Scientist: The target is cyclic pyranopterin monophosphate synthase, an enzyme of molybdenum cofactor biosynthesis. The site spans a helical face, neighbouring loops and adjoining strands.

The target sequence is MVDVSNKPGTVRTATASGRVLLGKKVFDLVKSNQMKKGDVLPTAQLAGICAAKQTSQLIPLCHPVALSKVDVTLTLVEETHEVGVNGYAKCTGQTGVEMEALTAVAVAALTVYDMCKAVSREIRITDIRLTSKTGGTRGDYQE

The starting binder, a 65-residue minibinder, is DDYEKKEYIEKYLSMIDFLIEAYKKYDDDDDDDDDDNYYNYLFSSKETILNIAIRLLESVIRLLQ

Backbone model:
Amino acid sequence: MVDVSNKPGTVRTATASGRVLLGKKVFDLVKSNQMKKGDVLPTAQLAGICAAKQTSQLIPLCHPVALSKVDVTLTLVEETHEVGVNGYAKCTGQTGVEMEALTAVAVAALTVYDMCKAVSREIRITDIRLTSKTGGTRGDYQE
Amino acid sequence: DDYEKKEYIEKYLSMIDFLIEAYKKYDDDDDDDDDDNYYNYLFSSKETILNIAIRLLESVIRLLQ
Repeated sequence: MVDVSNKPGTVRTATASGRVLLGKKVFDLVKSNQMKKGDVLPTAQLAGICAAKQTSQLIPLCHPVALSKVDVTLTLVEETHEVGVNGYAKCTGQTGVEMEALTAVAVAALTVYDMCKAVSREIRITDIRLTSKTGGTRGDYQE
Repeated sequence: DDYEKKEYIEKYLSMIDFLIEAYKKYDDDDDDDDDDNYYNYLFSSKETILNIAIRLLESVIRLLQ
């Protein structure tokens, strides 16, 4: 039995990031909104936002968390032909939201991959990591 | 080709319908201890909902061409 009733409920936040390496051909198609499946970035944004809510259903040992905010931002990086993915999660509660931010980033990245995979088999999702957290009893983290 | 476009359009329209409902039901004044509003959980603002919906609609328009 996991009982967290002894911990104070606090405002907790987390951010995460990840990278999707597209290569020039796919990058140019995403940038000019010419992928056959449609506009990649808002579709991936929506997918990541929705996935954060489902984190405890996907990650078996994570506790359910009542999220109060989720954001996902996708940014095209011209120099490296990649999509930078950033996720943010917030709740008030007794556990952190690190996994929710990470899940949002991971699913957004998978959605980018899915929508682009017909054009290239060399797409890589990499560097998914926690970038910050606040509100825990052990102090904040910032990379 | 035409079958694939129709299928993608239907999926986009389903996502847009979801976002329109979320926009209509989003409560900017929602109280922190009220869990009734599912859409305030999912989205940080009405503006985020609207921006996503607009871009998905533009995808539908492109697929119809």

What kind of evidence do we have?

Colleague: Every structure and outcome here is a computational estimate, and none has been measured. Each trial swaps binder residues in the working design, the best so far, and is compared with it.

Scientist: The first trial is L19->N/Y41->A. L19 rests on target L46, and Y41 on target A66 and L67. What happens?

Colleague: The modelled interface deteriorates sharply, leaving no reliable placement for the binder. Both swaps remove nonpolar surface, so either could be responsible.

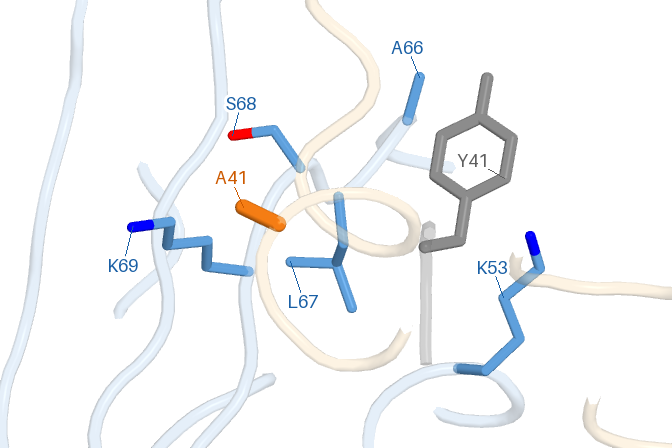
Y41->A is laid onto the earlier pose near target A66 and L67, with the old side chain gray, the new one orange and target residues blue. Dashes in these pictures mark polar contacts in a single prediction; the text follows the consensus of the predictions, so the two can differ.

Scientist: And Y12->T/Y38->F? Y12 lies against target K37 and G38, hydrogen bonding to the backbone of K37 and D39. Y38 leans on target K53.

Colleague: This is a much poorer predicted binder, with no dependable pose. Threonine probably cannot reach the loop as tyrosine does, though Y38 also loses its hydroxyl.

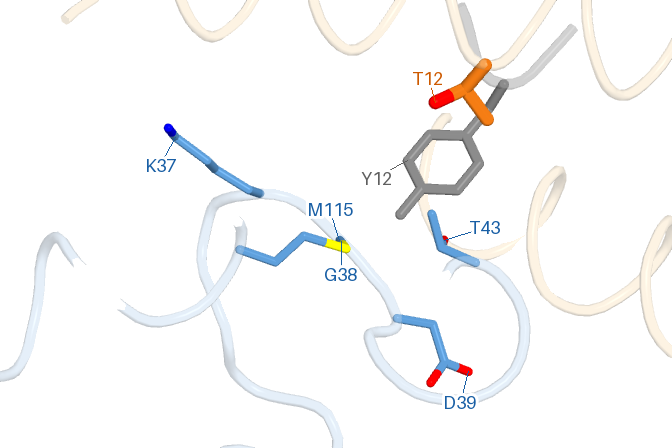
Y12->T is shown with target K37, G38 and D39.

Scientist: What about F18->L/L19->K? F18 grazes target L46 and C50, next to the contact L19 makes with L46.

Colleague: Predicted binding falls steeply, and the pose becomes uncertain. A charge beside the target's leucine may be costly, but the smaller residue at 18 could contribute.

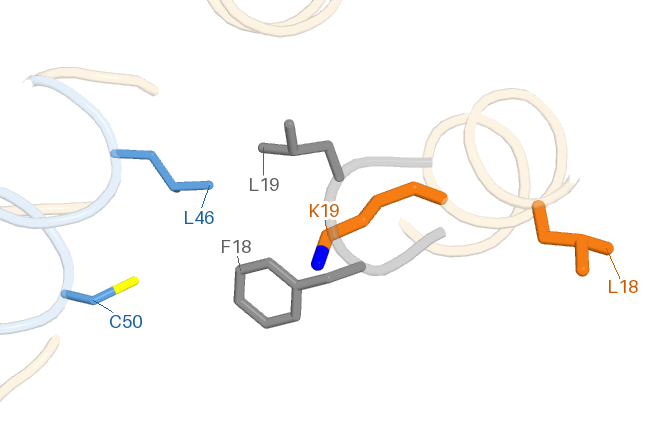
F18->L/L19->K is laid onto the earlier pose near target L46 and C50.

Scientist: Next is Y8->Q/Y41->F. Y8 sits against target K37, and Y41 still covers target A66 and L67.

Colleague: The modelled interface deteriorates greatly and no clear arrangement emerges. Position 41 keeps its ring while position 8 loses one, which makes me suspect Y8->Q, without proof.

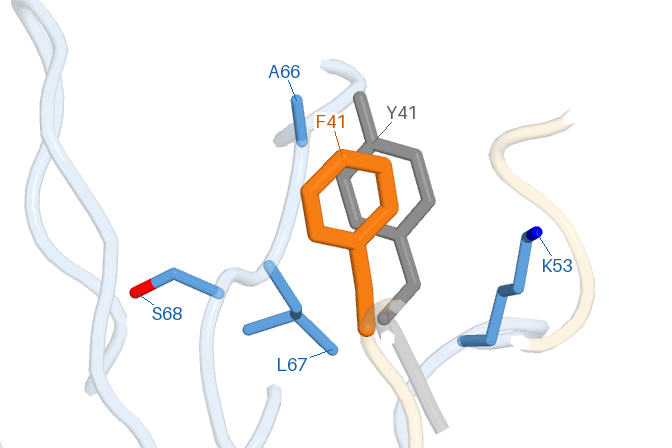
Y41->F appears beside target K53, A66 and L67.

Scientist: How does F43->E/L56->W fare? F43 contacts target L46 and I49, and L56 contacts target P42 and T43.

Colleague: It is a far poorer predicted binder, with no trustworthy pose. Glutamate brings charge to a greasy patch, and tryptophan may crowd the target helix. Their effects cannot be separated.

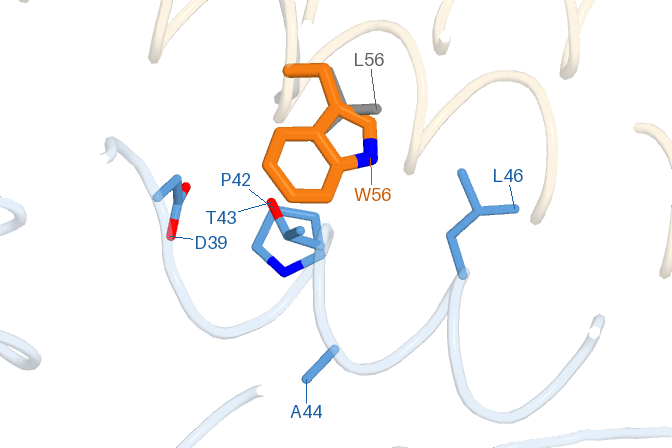
L56->W is laid onto the earlier pose near target P42 and T43.

Scientist: What does Y8->P do alone, replacing the ring on target K37?

Colleague: The modelled interface suffers badly, and the binder's position is unresolved. Proline removes the ring that lies along the lysine and may also distort the binder's first helix.

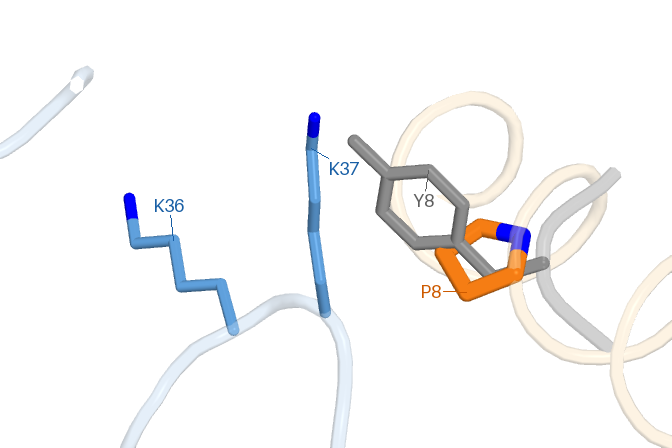
Y8->P is shown with target K36 and K37.

Scientist: Then L19->F/R62->K? L19 touches target L46, while R62 hydrogen bonds to the backbone of target N33 and M35.

Colleague: Predicted binding is much weaker, again without a reliable pose. Phenylalanine may fit poorly, or lysine may be unable to bridge backbone oxygens as arginine's broad tip can.

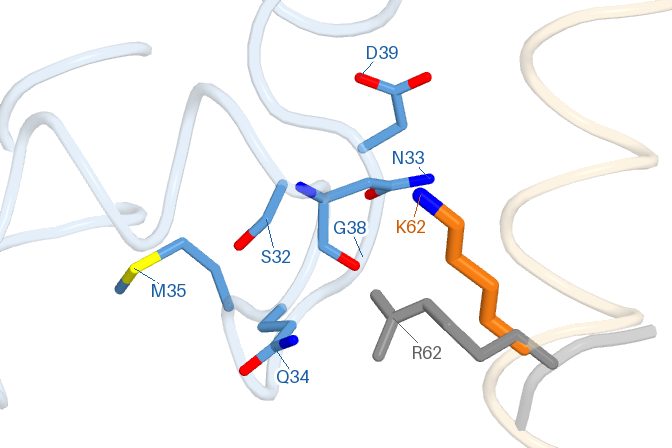
R62->K is laid onto the earlier pose near target N33 and M35.

Scientist: And M15->P/R55->Q? M15 meets target T43 and L46. R55 forms a salt bridge with target D39 and rests on P42.

Colleague: The modelled interface deteriorates severely, with no convincing placement. Proline could break the first helix, and glutamine lacks the charge for a salt bridge.

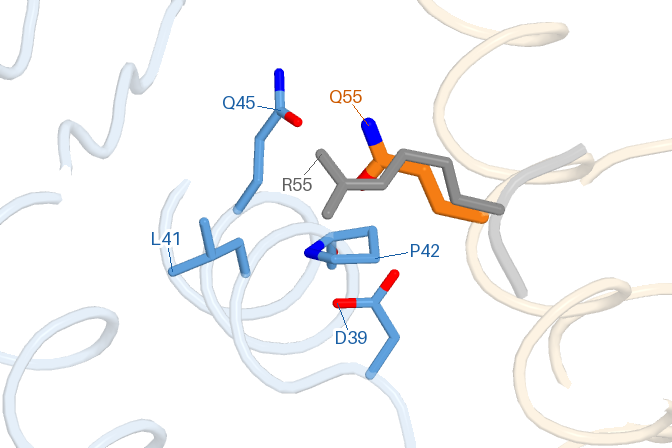
R55->Q is laid onto the earlier pose near target D39 and P42.

Scientist: What about D35->P/Y41->S? D35, in a binder loop, has no lasting target contact, while Y41 covers target A66 and L67.

Colleague: The modelled interface improves greatly, and this becomes the working design. P35 now sits on target A66, and S41 hydrogen bonds to target K53 and touches S68. Binder D32 gains a salt bridge with target K90, though S44 loses its hold on target K69 and D71. Proline may stiffen the loop while serine makes room, but neither swap is tested alone.

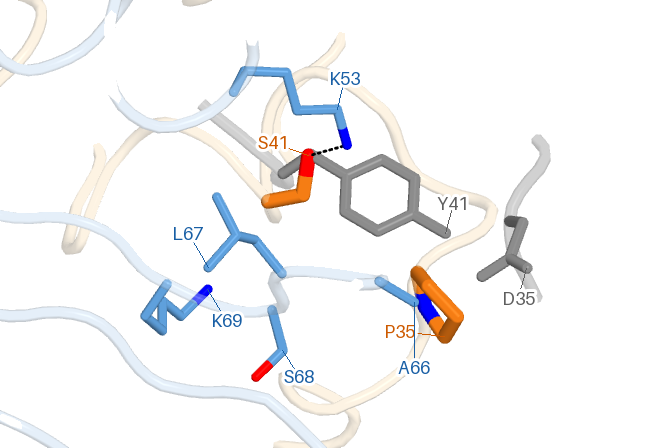
D35->P/Y41->S is shown with target K53, A66 and S68.

Scientist: From there, Y38->W/I52->M? Y38 leans on target K53, and I52 on target Q45.

Colleague: That gives a poorer predicted binder. W38 keeps the K53 contact and M52 extends to target L46 and I49, but the salt bridge from binder D32 to target K90 disappears. The new side chains may shift the fit, so touching more residues need not help.

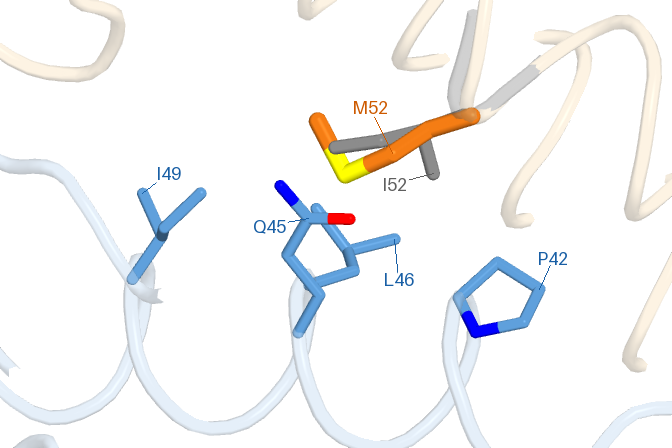
I52->M is shown with target Q45, L46 and I49.

Scientist: What of S41->Y/S44->K? S41 contacts target K53 and S68, and S44 only brushes target K69, V70 and D71.

Colleague: The modelled interface is about as good as before, so the working design stays. Y41 touches target L67, K44 touches target D71, and D32's salt bridge is lost. Serine may not be essential at 41, unless the two swaps offset each other.

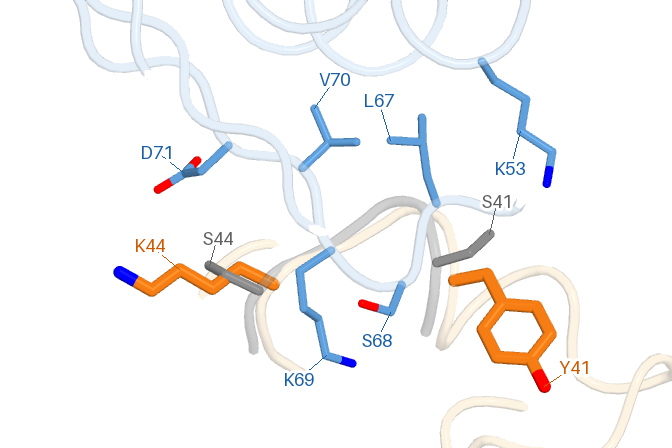
S41->Y/S44->K is shown with target K53, L67 and D71.

Scientist: Now D33->N/T48->Q. Binder D33 skims target S68, and T48 skims target Q45.

Colleague: This is a better predicted binder, and both swaps carry forward. Binder N33 hydrogen bonds to target K90, while Q48 lightly touches target Q45 and D71. The new bond may help, as might removing a charge from a very acidic loop, but the credit cannot be divided.

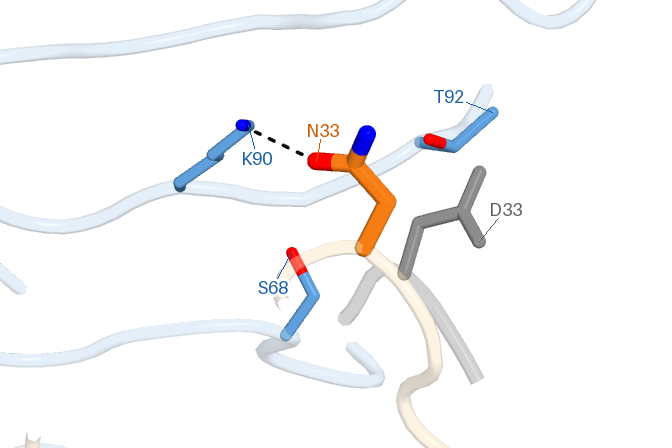
D33->N appears with target S68, K90 and T92.

Scientist: And Y8->Q/L42->V? Y8 lies on target K37, and L42 on target I49 and K53.

Colleague: Predicted binding drops substantially. Both new residues keep those contacts, and Q8 even bonds to the backbone of target K36. However, binder N40 and S41 lose their backbone bonds to target K69 and V70. Shorter valine may unsettle that pairing, although every replacement of Y8 also accompanies a large loss.

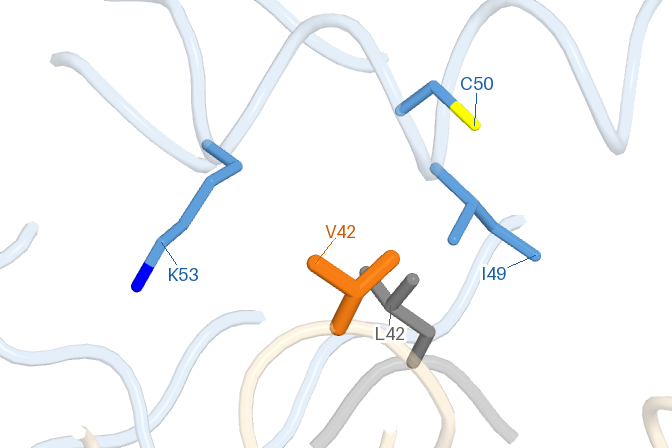
L42->V is shown with target I49, C50 and K53.

Scientist: How about M15->L/S41->A? M15 touches target T43 and L46. S41 bonds to target K53, touches S68 and pairs its backbone with V70.

Colleague: Predicted binding is essentially unchanged, and neither swap is kept. L15 retains only L46, while A41 loses the K53 bond but keeps the rest. That suggests the serine hydroxyl is dispensable.

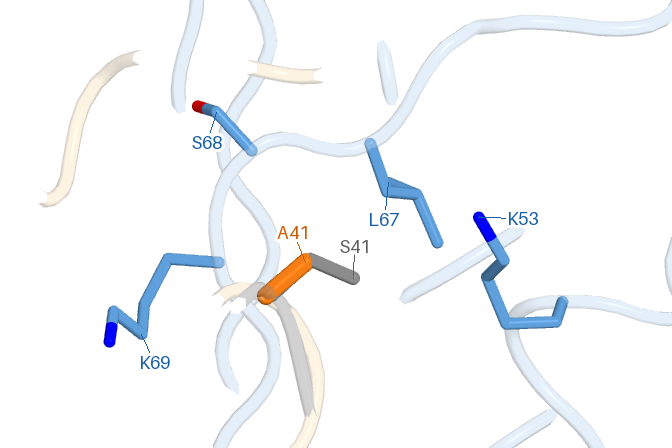
S41->A is shown with target K53, S68 and K69.

Scientist: Next, F43->W/R55->K. F43 rests on target L46 and makes a backbone bond to target K69. R55 has its salt bridge with target D39 and its P42 contact.

Colleague: The modelled interface deteriorates markedly. W43 touches target L46 and I49 but loses the backbone bond, and K55 keeps P42 without the salt bridge. Binder Y12 gains contacts, while P35, N40 and S41 each lose one. The larger ring may displace that segment, and charge alone seems insufficient to hold D39.

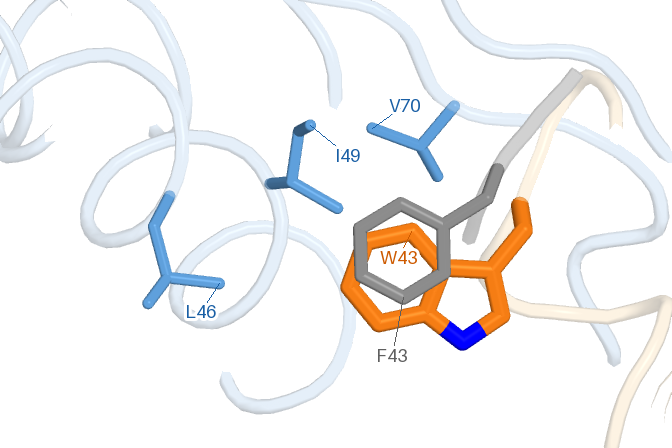
F43->W appears with target L46, I49 and V70.

Scientist: What does Y12->R do? The tyrosine lies against target K37 and bonds to its backbone.

Colleague: It makes a much poorer predicted binder, with no settled pose. Since threonine here also accompanied a large loss, tyrosine's rigid ring and hydroxyl probably suit this loop. Arginine also adds positive charge beside a lysine.

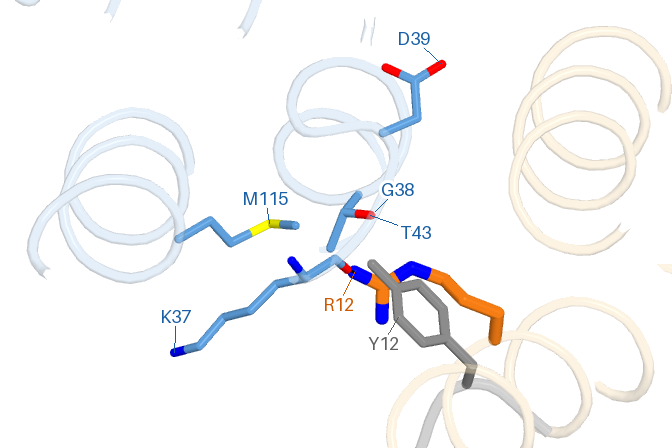
Y12->R is shown with target K37, G38 and D39.

Scientist: And L56->A/R62->A? L56 covers target P42 and T43, and R62 bonds to target N33, including its backbone.

Colleague: The modelled interface deteriorates heavily. Neither alanine holds a persistent contact, so the third helix probably loses needed support, in unknown shares.

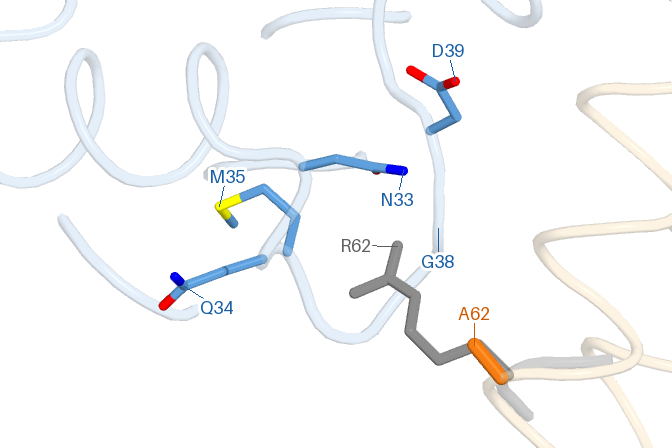
R62->A is shown with target N33, Q34 and M35.

Scientist: What about S44->Q, where the serine just grazes target K69?

Colleague: The modelled interface improves, and the swap is kept. Q44 hydrogen bonds to the backbone of target V70 and lies against D71. Its longer amide side chain appears to reach an exposed strand edge, which lysine did not bond to in the earlier pair.

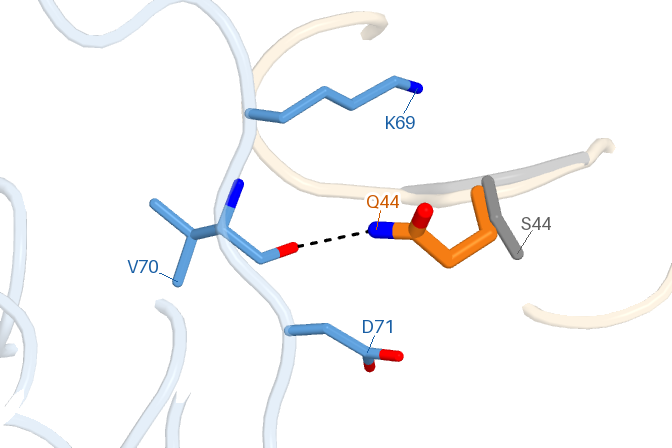
S44->Q is shown with target K69, V70 and D71.

Scientist: Which design is best overall?

Colleague: The one carrying D33->N/D35->P/Y41->S/S44->Q/T48->Q. It is a far better predicted binder than the start, with a confidently modelled interface.

Its sequence is DDYEKKEYIEKYLSMIDFLIEAYKKYDDDDDDNDPDNYYNSLFQSKEQILNIAIRLLESVIRLLQ

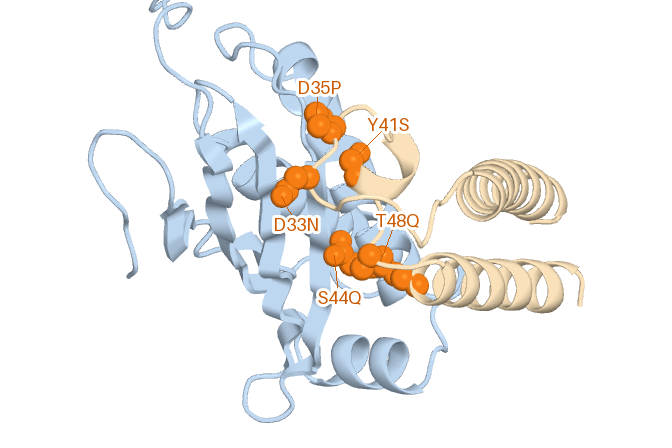
The final complex shows the target in pale blue and the binder in pale orange, with side chains that differ from the start as orange spheres.

Scientist: So what does this target want from a binder?

Colleague: The predictions favor nonpolar side chains over the target helix from P42 to K53, supplied by binder M15, F18, L19, L42, F43, I52 and L56. At the target loop from N33 to D39, they favor tyrosines at binder positions 8 and 12, and arginines at 55 and 62 for a salt bridge and backbone bonds.

Along the target strands, they favor preserved backbone pairing with K69 and V70, plus neutral amides: binder N33 toward K90, Q44 toward V70 and Q48 toward D71. Binder P35 suits the spot over target A66, and position 41 appears fairly tolerant.

They disfavor prolines in the first helix, charges on the nonpolar patch, replacing the tyrosines at 8 and 12, and trading the arginines for lysine. Extra bulk is no dependable gain either. Much of this comes from paired swaps, so the single changes at 8, 12 and 44 give the clearest evidence.